# Editing a minibinder against a Flavobacteriaceae TPM domain

The starting design is a 64-residue minibinder, built from a small sheet and a helix, that lays its first strand along an extended loop of its target, a TPM domain-containing protein from Flavobacteriaceae. All structures and binding outcomes here are computed predictions, and none comes from an experiment.

Target sequence: MKKEKVIIILLLIITVFSCKSRENEKEVVFFNKSKEVVQSKFPFPIGYVNDYEDVFTKEEEEKLEKLIDDYEKESTNVIAVVTISSYDPYKNIEDYSLALANDWGVGRKDKNNGLTIVINKLKREIRISTGLGTEKTLTDEICKKVIDSIIIPEFKNENYYEGVEKGIRSLIKQW

Starting binder sequence: MLQLREARYKGREYEVYSEPVGDGTYKIYVALPDRMPLPPEEVDEPPTEETLARVLRKIVDRRE

Predicted starting complex, target first:
């Protein structure tokens, strides 16, 4: 009788522990103390669309965010869009864009499958920077053609959202 | 100044960033490791563990 009650109690403890473990799997567990992030000379990324220059409306930003997020879910490929006013201290948008993409870590480290679109509205410049994995399919020639044939024509009419949206869809189709 | 916490939820690890915006509000960002953050959530309260957990669940569950 006493041994049977002890066995029953031990079995009950095991089952309660198991149930609690299942419930705890749905809980958020923090496992490090808060750390200050050392800020680089580039801005902290605030999403897929980083519109520091107010080029897009909120609705347009949300549409681009959804387009980019949906593509990442399907493909693992990562697109970032950034608007800037200056590329100091770099000589040109090309050098700035490469350095920013590397600093942000656009793409997956194991795939190098990032693509970064940098827009300087003030200077009317655009650059596409690709990760090393992305370059294998989206060559410089393809990216230049998308810029020149799709994005820039829309930008000339101040259709920034349409240019970026169509440009992204064209890049995705060729990716 | 950005503060970083690391969390586990539904068997996955996340990076949870918070920064003050002003007037007692904070932006909270959630990212999978090695990925850019998802769009932030703004909250009108300090980013305690309870608040960060609530926001993390909201953002993650919304994508499912």
């Amino acid at each position: 009788m006493k041994k049977e009650k002890v066995i029953i109690i031990l079995l009950l403890i095991i089952t309660v522990f198991s149930c609690k473990s299942r419930e705890n799997e749905k809980e958020v567990v923090f496992f490090n103390k808060s750390k200050e992030v050392v800020q680089s000379k580039f801005p902290f990324p605030i999403g897929y669309v980083n519109d520091y220059e107010d080029v897009f409306t909120k609705e347009e930003e949300e549409k681009l965010e959804k387009l980019i997020d949906d593509y990442e879910k399907e493909s693992t490929n990562v697109i970032a869009v950034v608007t800037i006013s200056s590329y100091d201290p770099y000589k040109n948008i090309e050098d700035y864009s490469l350095a920013l993409a590397n600093d942000w870590g656009v793409g997956r480290k194991d795939k190098n499958n990032g693509l970064t679109i940098v827009i300087n509205k003030l200077k009317r410049e655009i650059r596409i920077s690709t990760g090393l994995g992305t370059e294998k399919t989206l060559t410089d020639e393809i990216c230049k053609k998308v810029i020149d044939s799709i994005i820039i024509p829309e930008f000339k009419n101040e259709n920034y959202y349409e240019g970026v949206e169509k440009g992204i869809r064209s890049l995705i189709k060729q990716w | 100044m950005l503060q970083l916490r690391e969390a586990r939820y539904k068997g996955r690890e996340y990076e949870v960033y918070s920064e003050p915006v002003g007037d007692g509000t904070y932006k909270i960002y959630v990212a999978l490791p090695d990925r850019m953050p998802l769009p932030p959530e703004e909250v009108d309260e300090p980013p305690t563990e309870e608040t960060l957990a609530r926001v993390l669940r909201k953002i993650v569950d919304r994508r499912e």

Binder Leu2, Leu4, Glu6 and Arg8 pair their backbones with target Val37, Lys35, Phe31 and Val29. The binder's helix covers target Val28 and Phe30, while its loop residues Met36 and Pro37 settle on a largely nonpolar patch around target Phe44, Pro45 and Trp104. Every edit is in the binder, and each variant is compared with the parent sequence, the best design up to that point.

## Glu49Asp/Arg63Lys

In the helix, Glu49 rests on target Phe30, and Arg63 forms a salt bridge with target Asp69. Shortening both side chains leaves the variant behind in the prediction, with no reliable placement on the target. The charges are unchanged, so reach or hydrogen-bond geometry may matter.

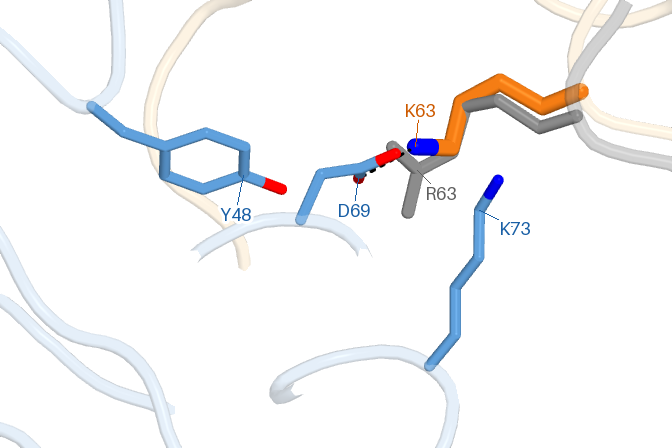
Arg63Lys, with the old side chain in gray, the new one in orange, and target Tyr48, Asp69 and Lys73 in blue. Dashes in these pictures mark polar contacts in a single prediction; the discussion ignores those that don't recur across predictions.

## Arg8Tyr/Arg35Lys/Pro39Val

Arg8 lies against target Phe31, Arg35 pairs with target Glu72, and Pro39 grazes target Ile46 and Glu65. This variant comes out behind. Its position is uncertain, although losing the proline could loosen the binder's loop.

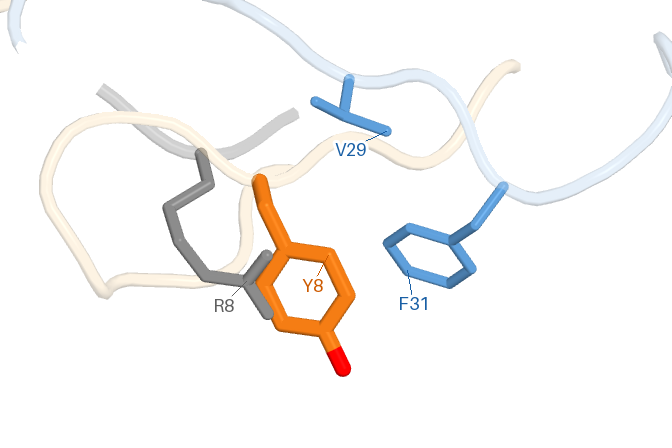
Arg8Tyr beside target Val29 and Phe31.

## Leu2Glu/Gln3Leu

Leu2 nestles against target Val37 and Phe44, while Gln3 hydrogen-bonds to target Ser34. The prediction puts their replacements behind the parent sequence. No dependable complex emerges, but a carboxylate would plausibly be costly to bury against valine and phenylalanine.

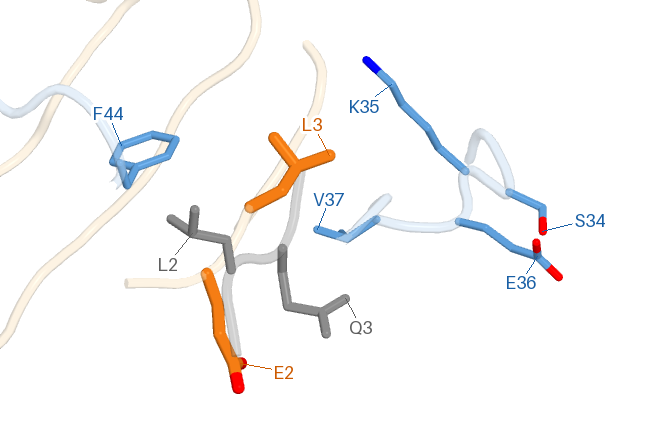
Leu2Glu/Gln3Leu with target Ser34, Glu36, Val37 and Phe44.

## Arg8Lys/Leu52Trp

Arg8 contacts target Phe31, and Leu52, in the helix, contacts target Phe30. With lysine and tryptophan in their places, the design comes out behind. Its binding mode is unresolved, so crowding by the large indole ring is only a possibility.

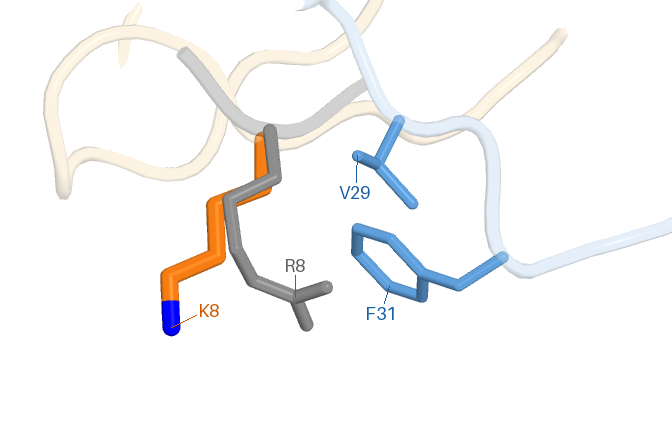
Arg8Lys near target Val29 and Phe31.

## Glu49Asp/Val60Ala

The edit to Glu49, beside target Phe30, now accompanies a trim of Val60, which has no lasting target contact. The result is about level in the prediction, and the parent sequence stays. Asp49 still meets target Phe30, which casts suspicion on Arg63Lys for the earlier setback.

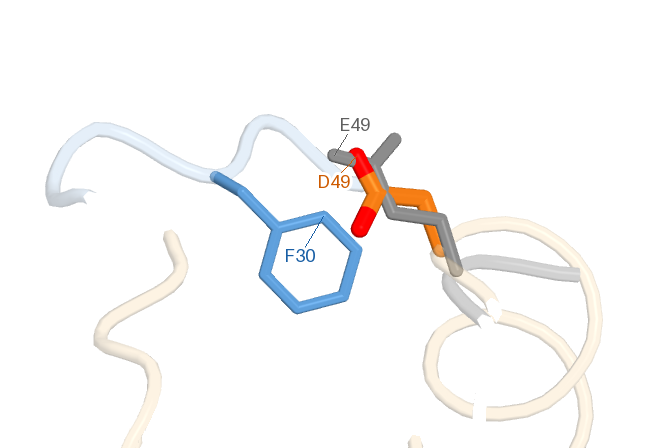
Glu49Asp next to target Phe30.

## Glu6Gln/Ala7Tyr/Leu38Ile

Glu6 hydrogen-bonds to target Asn32, Ala7 sits on target Phe30, and Leu38 brushes target Ile46 and Tyr48. Together these edits come out far behind, without a trustworthy pose. The binder's helix also presses on target Phe30, so there may be little room for tyrosine at position 7.

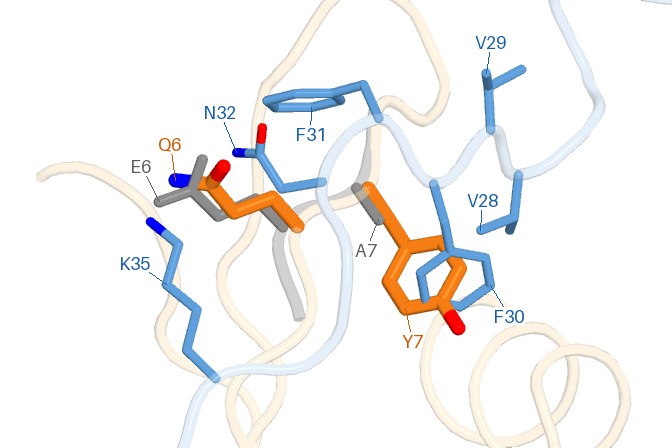
Glu6Gln/Ala7Tyr, overlaid on the parent sequence's pose, with target Phe30, Phe31 and Asn32.

## Gln3Phe/Tyr17Phe/Leu38Tyr

Gln3 touches target Ser34 and Glu36, Tyr17 leans on target Val37 and Phe44, and Leu38 lies at the interface's fringe near target Tyr48. The variant comes out far ahead in the prediction and becomes the parent sequence.

Phe3 stays against target Glu36 but gives up the hydrogen bond to Ser34, Phe17 keeps the same partners, and Tyr38 only skims target Tyr48 and Glu72. Nearby, binder Met36 gains backbone hydrogen bonds to target Trp104 and Gly105, and binder Pro39 meets target Tyr48. A better-seated loop may explain the gain, but no single edit can be credited.

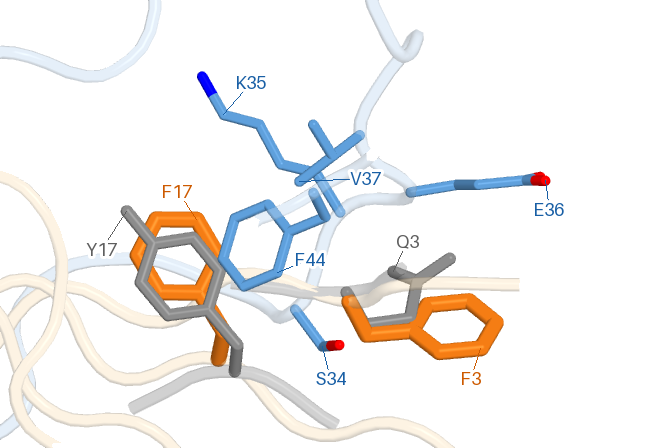
Gln3Phe/Tyr17Phe with target Ser34, Glu36, Val37 and Phe44.

## Glu6Tyr/Ala53Ile

Glu6 lies across target Phe31 and Asn32, and Ala53 faces target Val28 and Phe30. Enlarging both puts the design far behind in the prediction. Ile53 keeps its neighbors, but Tyr6 trades target Asn32 for Lys33, and binder Leu2 loses its hold on target Val37. The added bulk may be prying the strand's tip away.

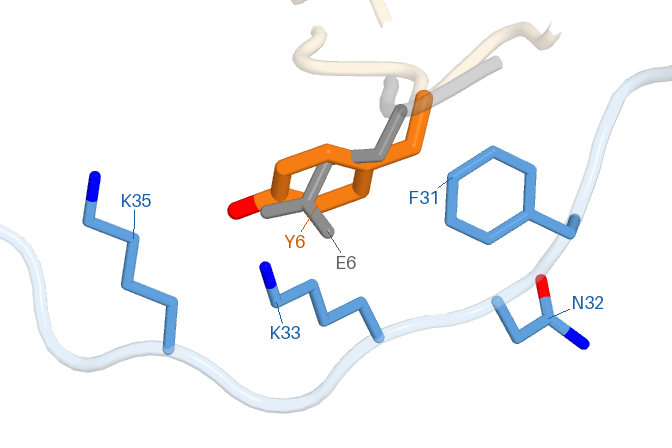
Glu6Tyr among target Phe31, Asn32, Lys33 and Lys35.

## Arg8His/Arg57Pro

Arg8 pairs through its backbone with target Val29, while Arg57 rests against target Val28. Here the variant falls behind. His8 adds contact with target Phe31 and Pro57 still touches target Val28, but binder Ala53 leaves target Phe30. Proline lacks a backbone amide hydrogen and may distort the helix.

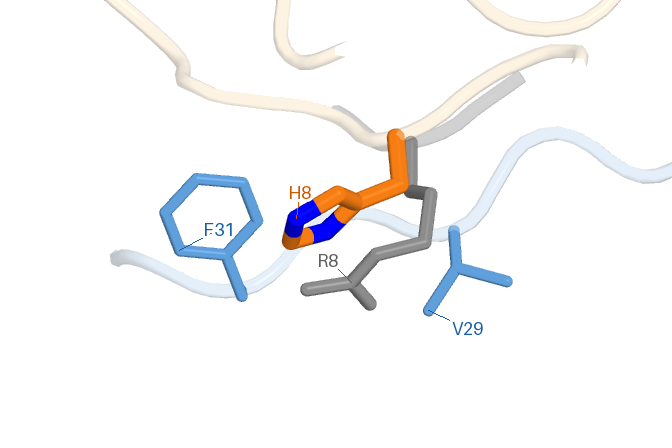
Arg8His alongside target Val29 and Phe31.

## Leu4Glu/Tyr29Val

Leu4 runs along target Lys35, and Tyr29, on the third strand, covers target Phe44 and Ile46. These edits come out behind, even though Glu4 forms a salt bridge with target Lys35. Binder Val29 and Pro37 now miss target Phe44, and binder Met36 loses its backbone bonds to the target. The ion pair probably cannot repay the lost packing.

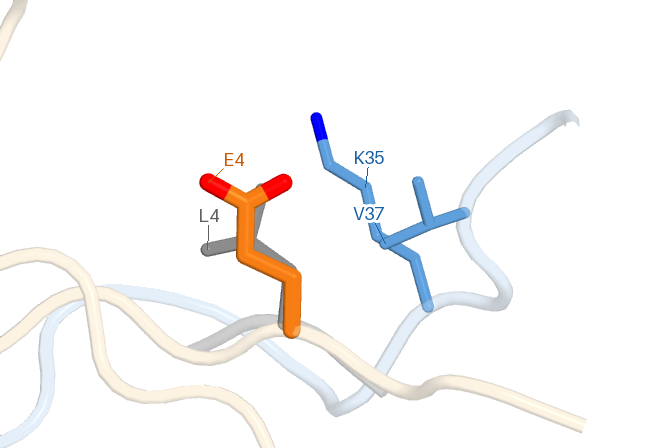
Leu4Glu with target Lys35 and Val37.

## Glu13Gln/Met36Leu

Glu13 touches target Phe31. Met36 reaches target Pro45, Ala80, Trp104 and Val106, and its backbone bonds to target Trp104 and Gly105. The prediction places the variant ahead, and both edits carry forward.

Gln13 keeps its contact, while Leu36 sits against target Pro45, Tyr48 and Trp104 without those backbone bonds. The less flexible leucine may suit this aromatic patch, or a neutral amide may sit more easily by target Phe31. The contacts do not settle the matter.

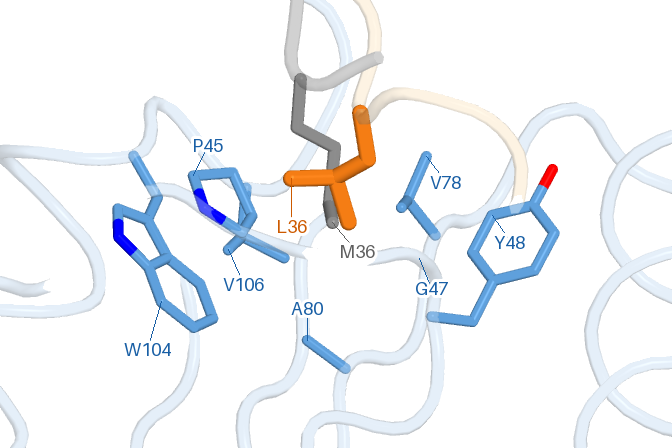
Met36Leu amid target Pro45, Tyr48, Ala80, Trp104 and Val106.

## Leu2Tyr/Tyr29Phe/Ala53Leu

Leu2 fits among target Val37, Gln39 and Phe44, Tyr29 meets target Phe44 and Ile46, and Ala53 abuts target Val28 and Phe30. This combination comes out far behind and cannot be placed with confidence. Overfilling at position 2 or 53 is plausible, and would agree with the earlier variant containing Ala53Ile.

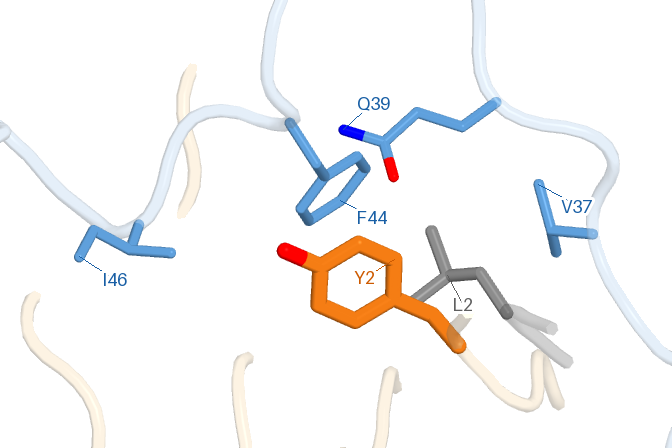
Leu2Tyr near target Val37, Gln39, Phe44 and Ile46.

## Glu6Val/Arg8His/Pro39His

Glu6 hydrogen-bonds to target Asn32, Arg8 pairs with target Val29, and Pro39 contacts target Glu65. In the prediction, the variant lands behind. Val6 still touches target Asn32 but bonds to it only through the backbone, His8 picks up target Phe31, and His39 merely grazes target Ile46, which binder Tyr29 no longer covers. Either the lost side-chain bond or looser packing could be responsible.

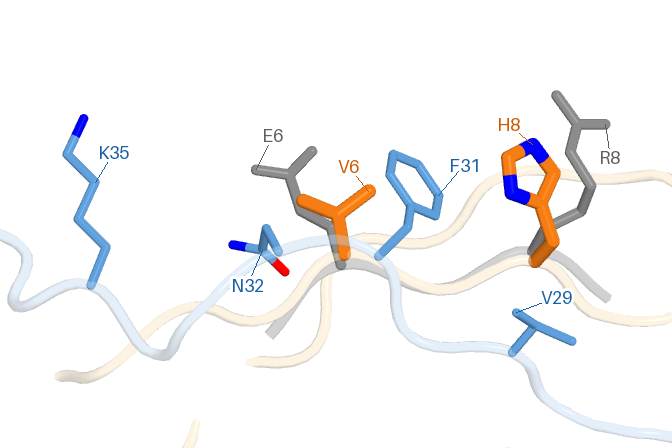
Glu6Val/Arg8His with target Val29, Phe31, Asn32 and Lys35.

## Arg8Leu/Phe17Tyr

Arg8 holds target Val29 by its backbone, and Phe17, which reverts to tyrosine, lies on target Val37 and Phe44. The variant comes out roughly even, so neither edit is kept. The contacts are unchanged, suggesting that neither the charge at position 8 nor a hydroxyl at position 17 matters much.

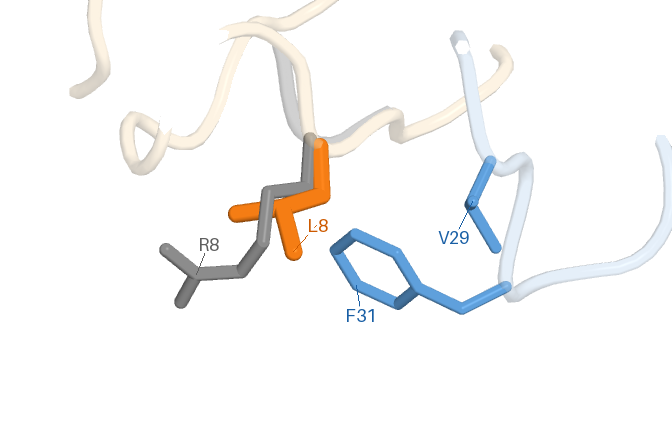
Arg8Leu beside target Val29 and Phe31.

## Leu4Tyr/Leu36Lys

Leu4 flanks target Lys35, and Leu36 occupies the patch formed by target Pro45, Tyr48 and Trp104. Replacing both sends the design far behind in the prediction, with no credible pose. Placing a charge on that patch is a likely penalty, though the bulkier Tyr4 may contribute.

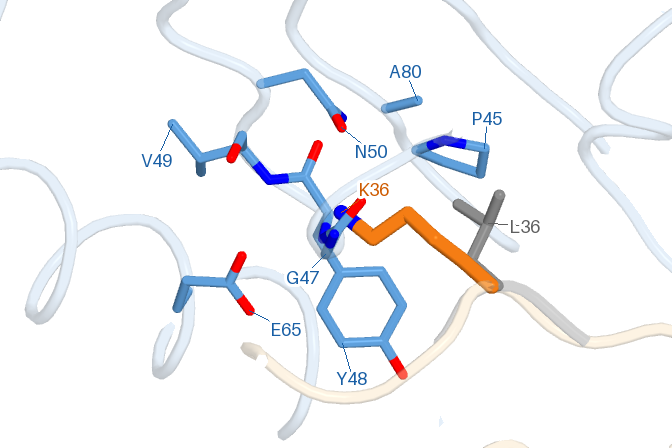
Leu36Lys, superimposed on the parent sequence's pose, with target Pro45, Tyr48, Glu65 and Ala80.

## Lys10Glu/Phe17Tyr

Lys10, in the loop after the first strand, makes only glancing contact with target Glu25, while Phe17 covers target Val37 and Phe44. This pair comes out ahead and is carried into the parent sequence.

Glu10 lies against target Lys26, binder Arg57 gains a salt bridge to target Glu25, and Tyr17 keeps the same partners. Since Phe17Tyr also appeared in a level variant, the charge reversal is the likelier cause, perhaps by complementing the target's lysine.

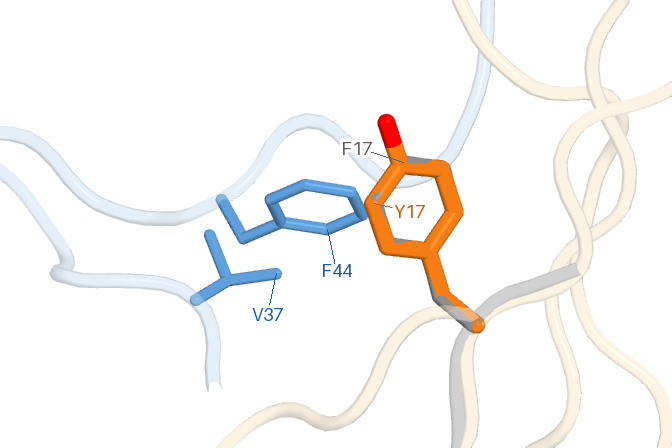
Phe17Tyr with target Val37 and Phe44.

## Leu4Tyr/Glu6Phe/Glu10Asn

Leu4 pairs with target Lys35, Glu6 engages target Phe31 and Asn32, and Glu10 touches target Lys26. The prediction leaves this variant far behind, its placement in doubt. Phenylalanine cannot supply glutamate's side-chain hydrogen bond, and the new rings may crowd the paired strand.

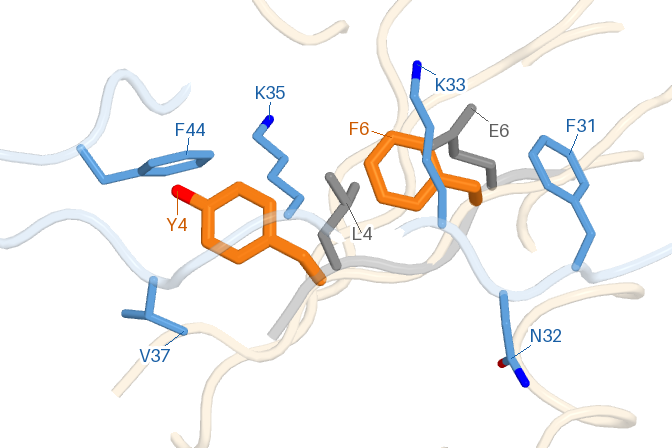
Leu4Tyr/Glu6Phe with target Phe31, Asn32, Lys35 and Val37.

## Glu6Gln/Leu36Ser/Pro37Tyr

Glu6 bonds to target Asn32, while Leu36 and Pro37 together cover target Phe44, Pro45, Tyr48 and Trp104. The edited design comes out far behind. No firm pose is available, but serine offers little nonpolar surface and removing proline may slacken the loop. Glu6Gln could share the blame.

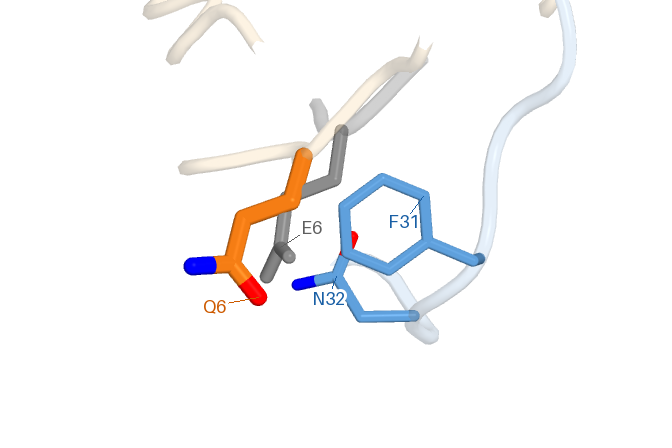
Glu6Gln next to target Phe31 and Asn32.

## Arg5Leu/Glu6Asp

Arg5 contacts target Phe30 and Ser34 and hydrogen-bonds to the backbone of target Asn32, a residue that Glu6 also grips. The variant ends up far behind in the prediction. Leu5 keeps the packing and adds target Lys33, but cannot make arginine's bond. Asp6 retains a side-chain bond to target Asn32 yet loses its packing and backbone bond there. A looser fit around this asparagine is the likely cost.

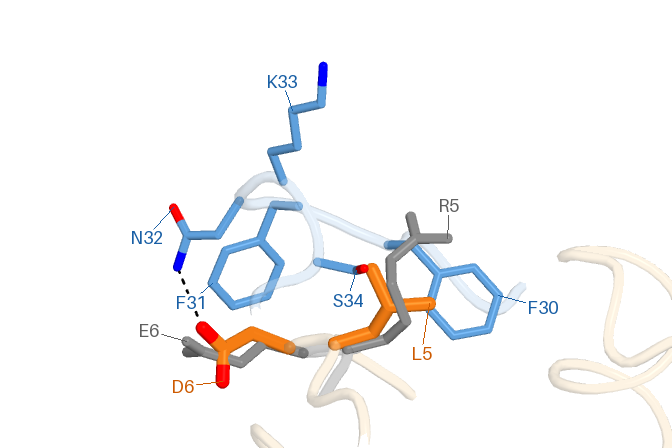
Arg5Leu/Glu6Asp with target Phe30, Phe31, Asn32, Lys33 and Ser34.

## The resulting design: Gln3Phe/Lys10Glu/Glu13Gln/Met36Leu/Leu38Tyr

The best design is the one produced by Lys10Glu/Phe17Tyr, which restores the original Tyr17. It comes out far ahead of the start in the prediction, with a confidently modelled interface.

Final binder sequence: MLFLREARYEGRQYEVYSEPVGDGTYKIYVALPDRLPYPPEEVDEPPTEETLARVLRKIVDRRE

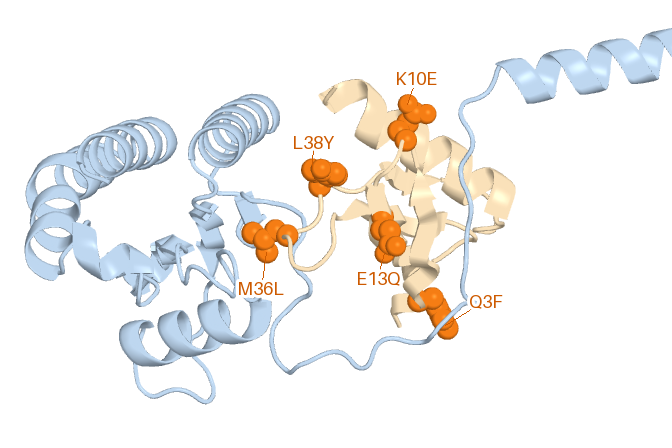
The whole final complex, with the target in pale blue, the binder in pale orange, and side chains that differ from the start as orange spheres.

## What this target wants from a binder

The predictions favor a strand that pairs with the target's backbone from Val29 to Val37, with binder Arg5 and Glu6 holding target Asn32. Every variant that replaces Glu6 falls behind, although each also carries other edits. Beside the strand, they favor binder Leu2 and aromatic rings at positions 17 and 29 over target Phe44.

In the binder's loop, the preference is for a nonpolar residue such as leucine at position 36, followed by Pro37, together covering target Pro45, Tyr48 and Trp104. An unbroken helix with a small Ala53 suits target Val28 and Phe30. At the edges, the favored design matches charges, placing binder Glu10 by target Lys26 and binder Arg35, Arg57 and Arg63 by target Glu72, Glu25 and Asp69. Binder Phe3, Gln13 and Tyr38 belong to favored combinations, but their separate contributions are unknown.

With the caution that the edits come in groups, the predictions disfavor charged or small polar side chains at binder positions 2 and 36, added bulk at positions 4, 7 and 53, loss of the ring at position 29, and proline within the helix.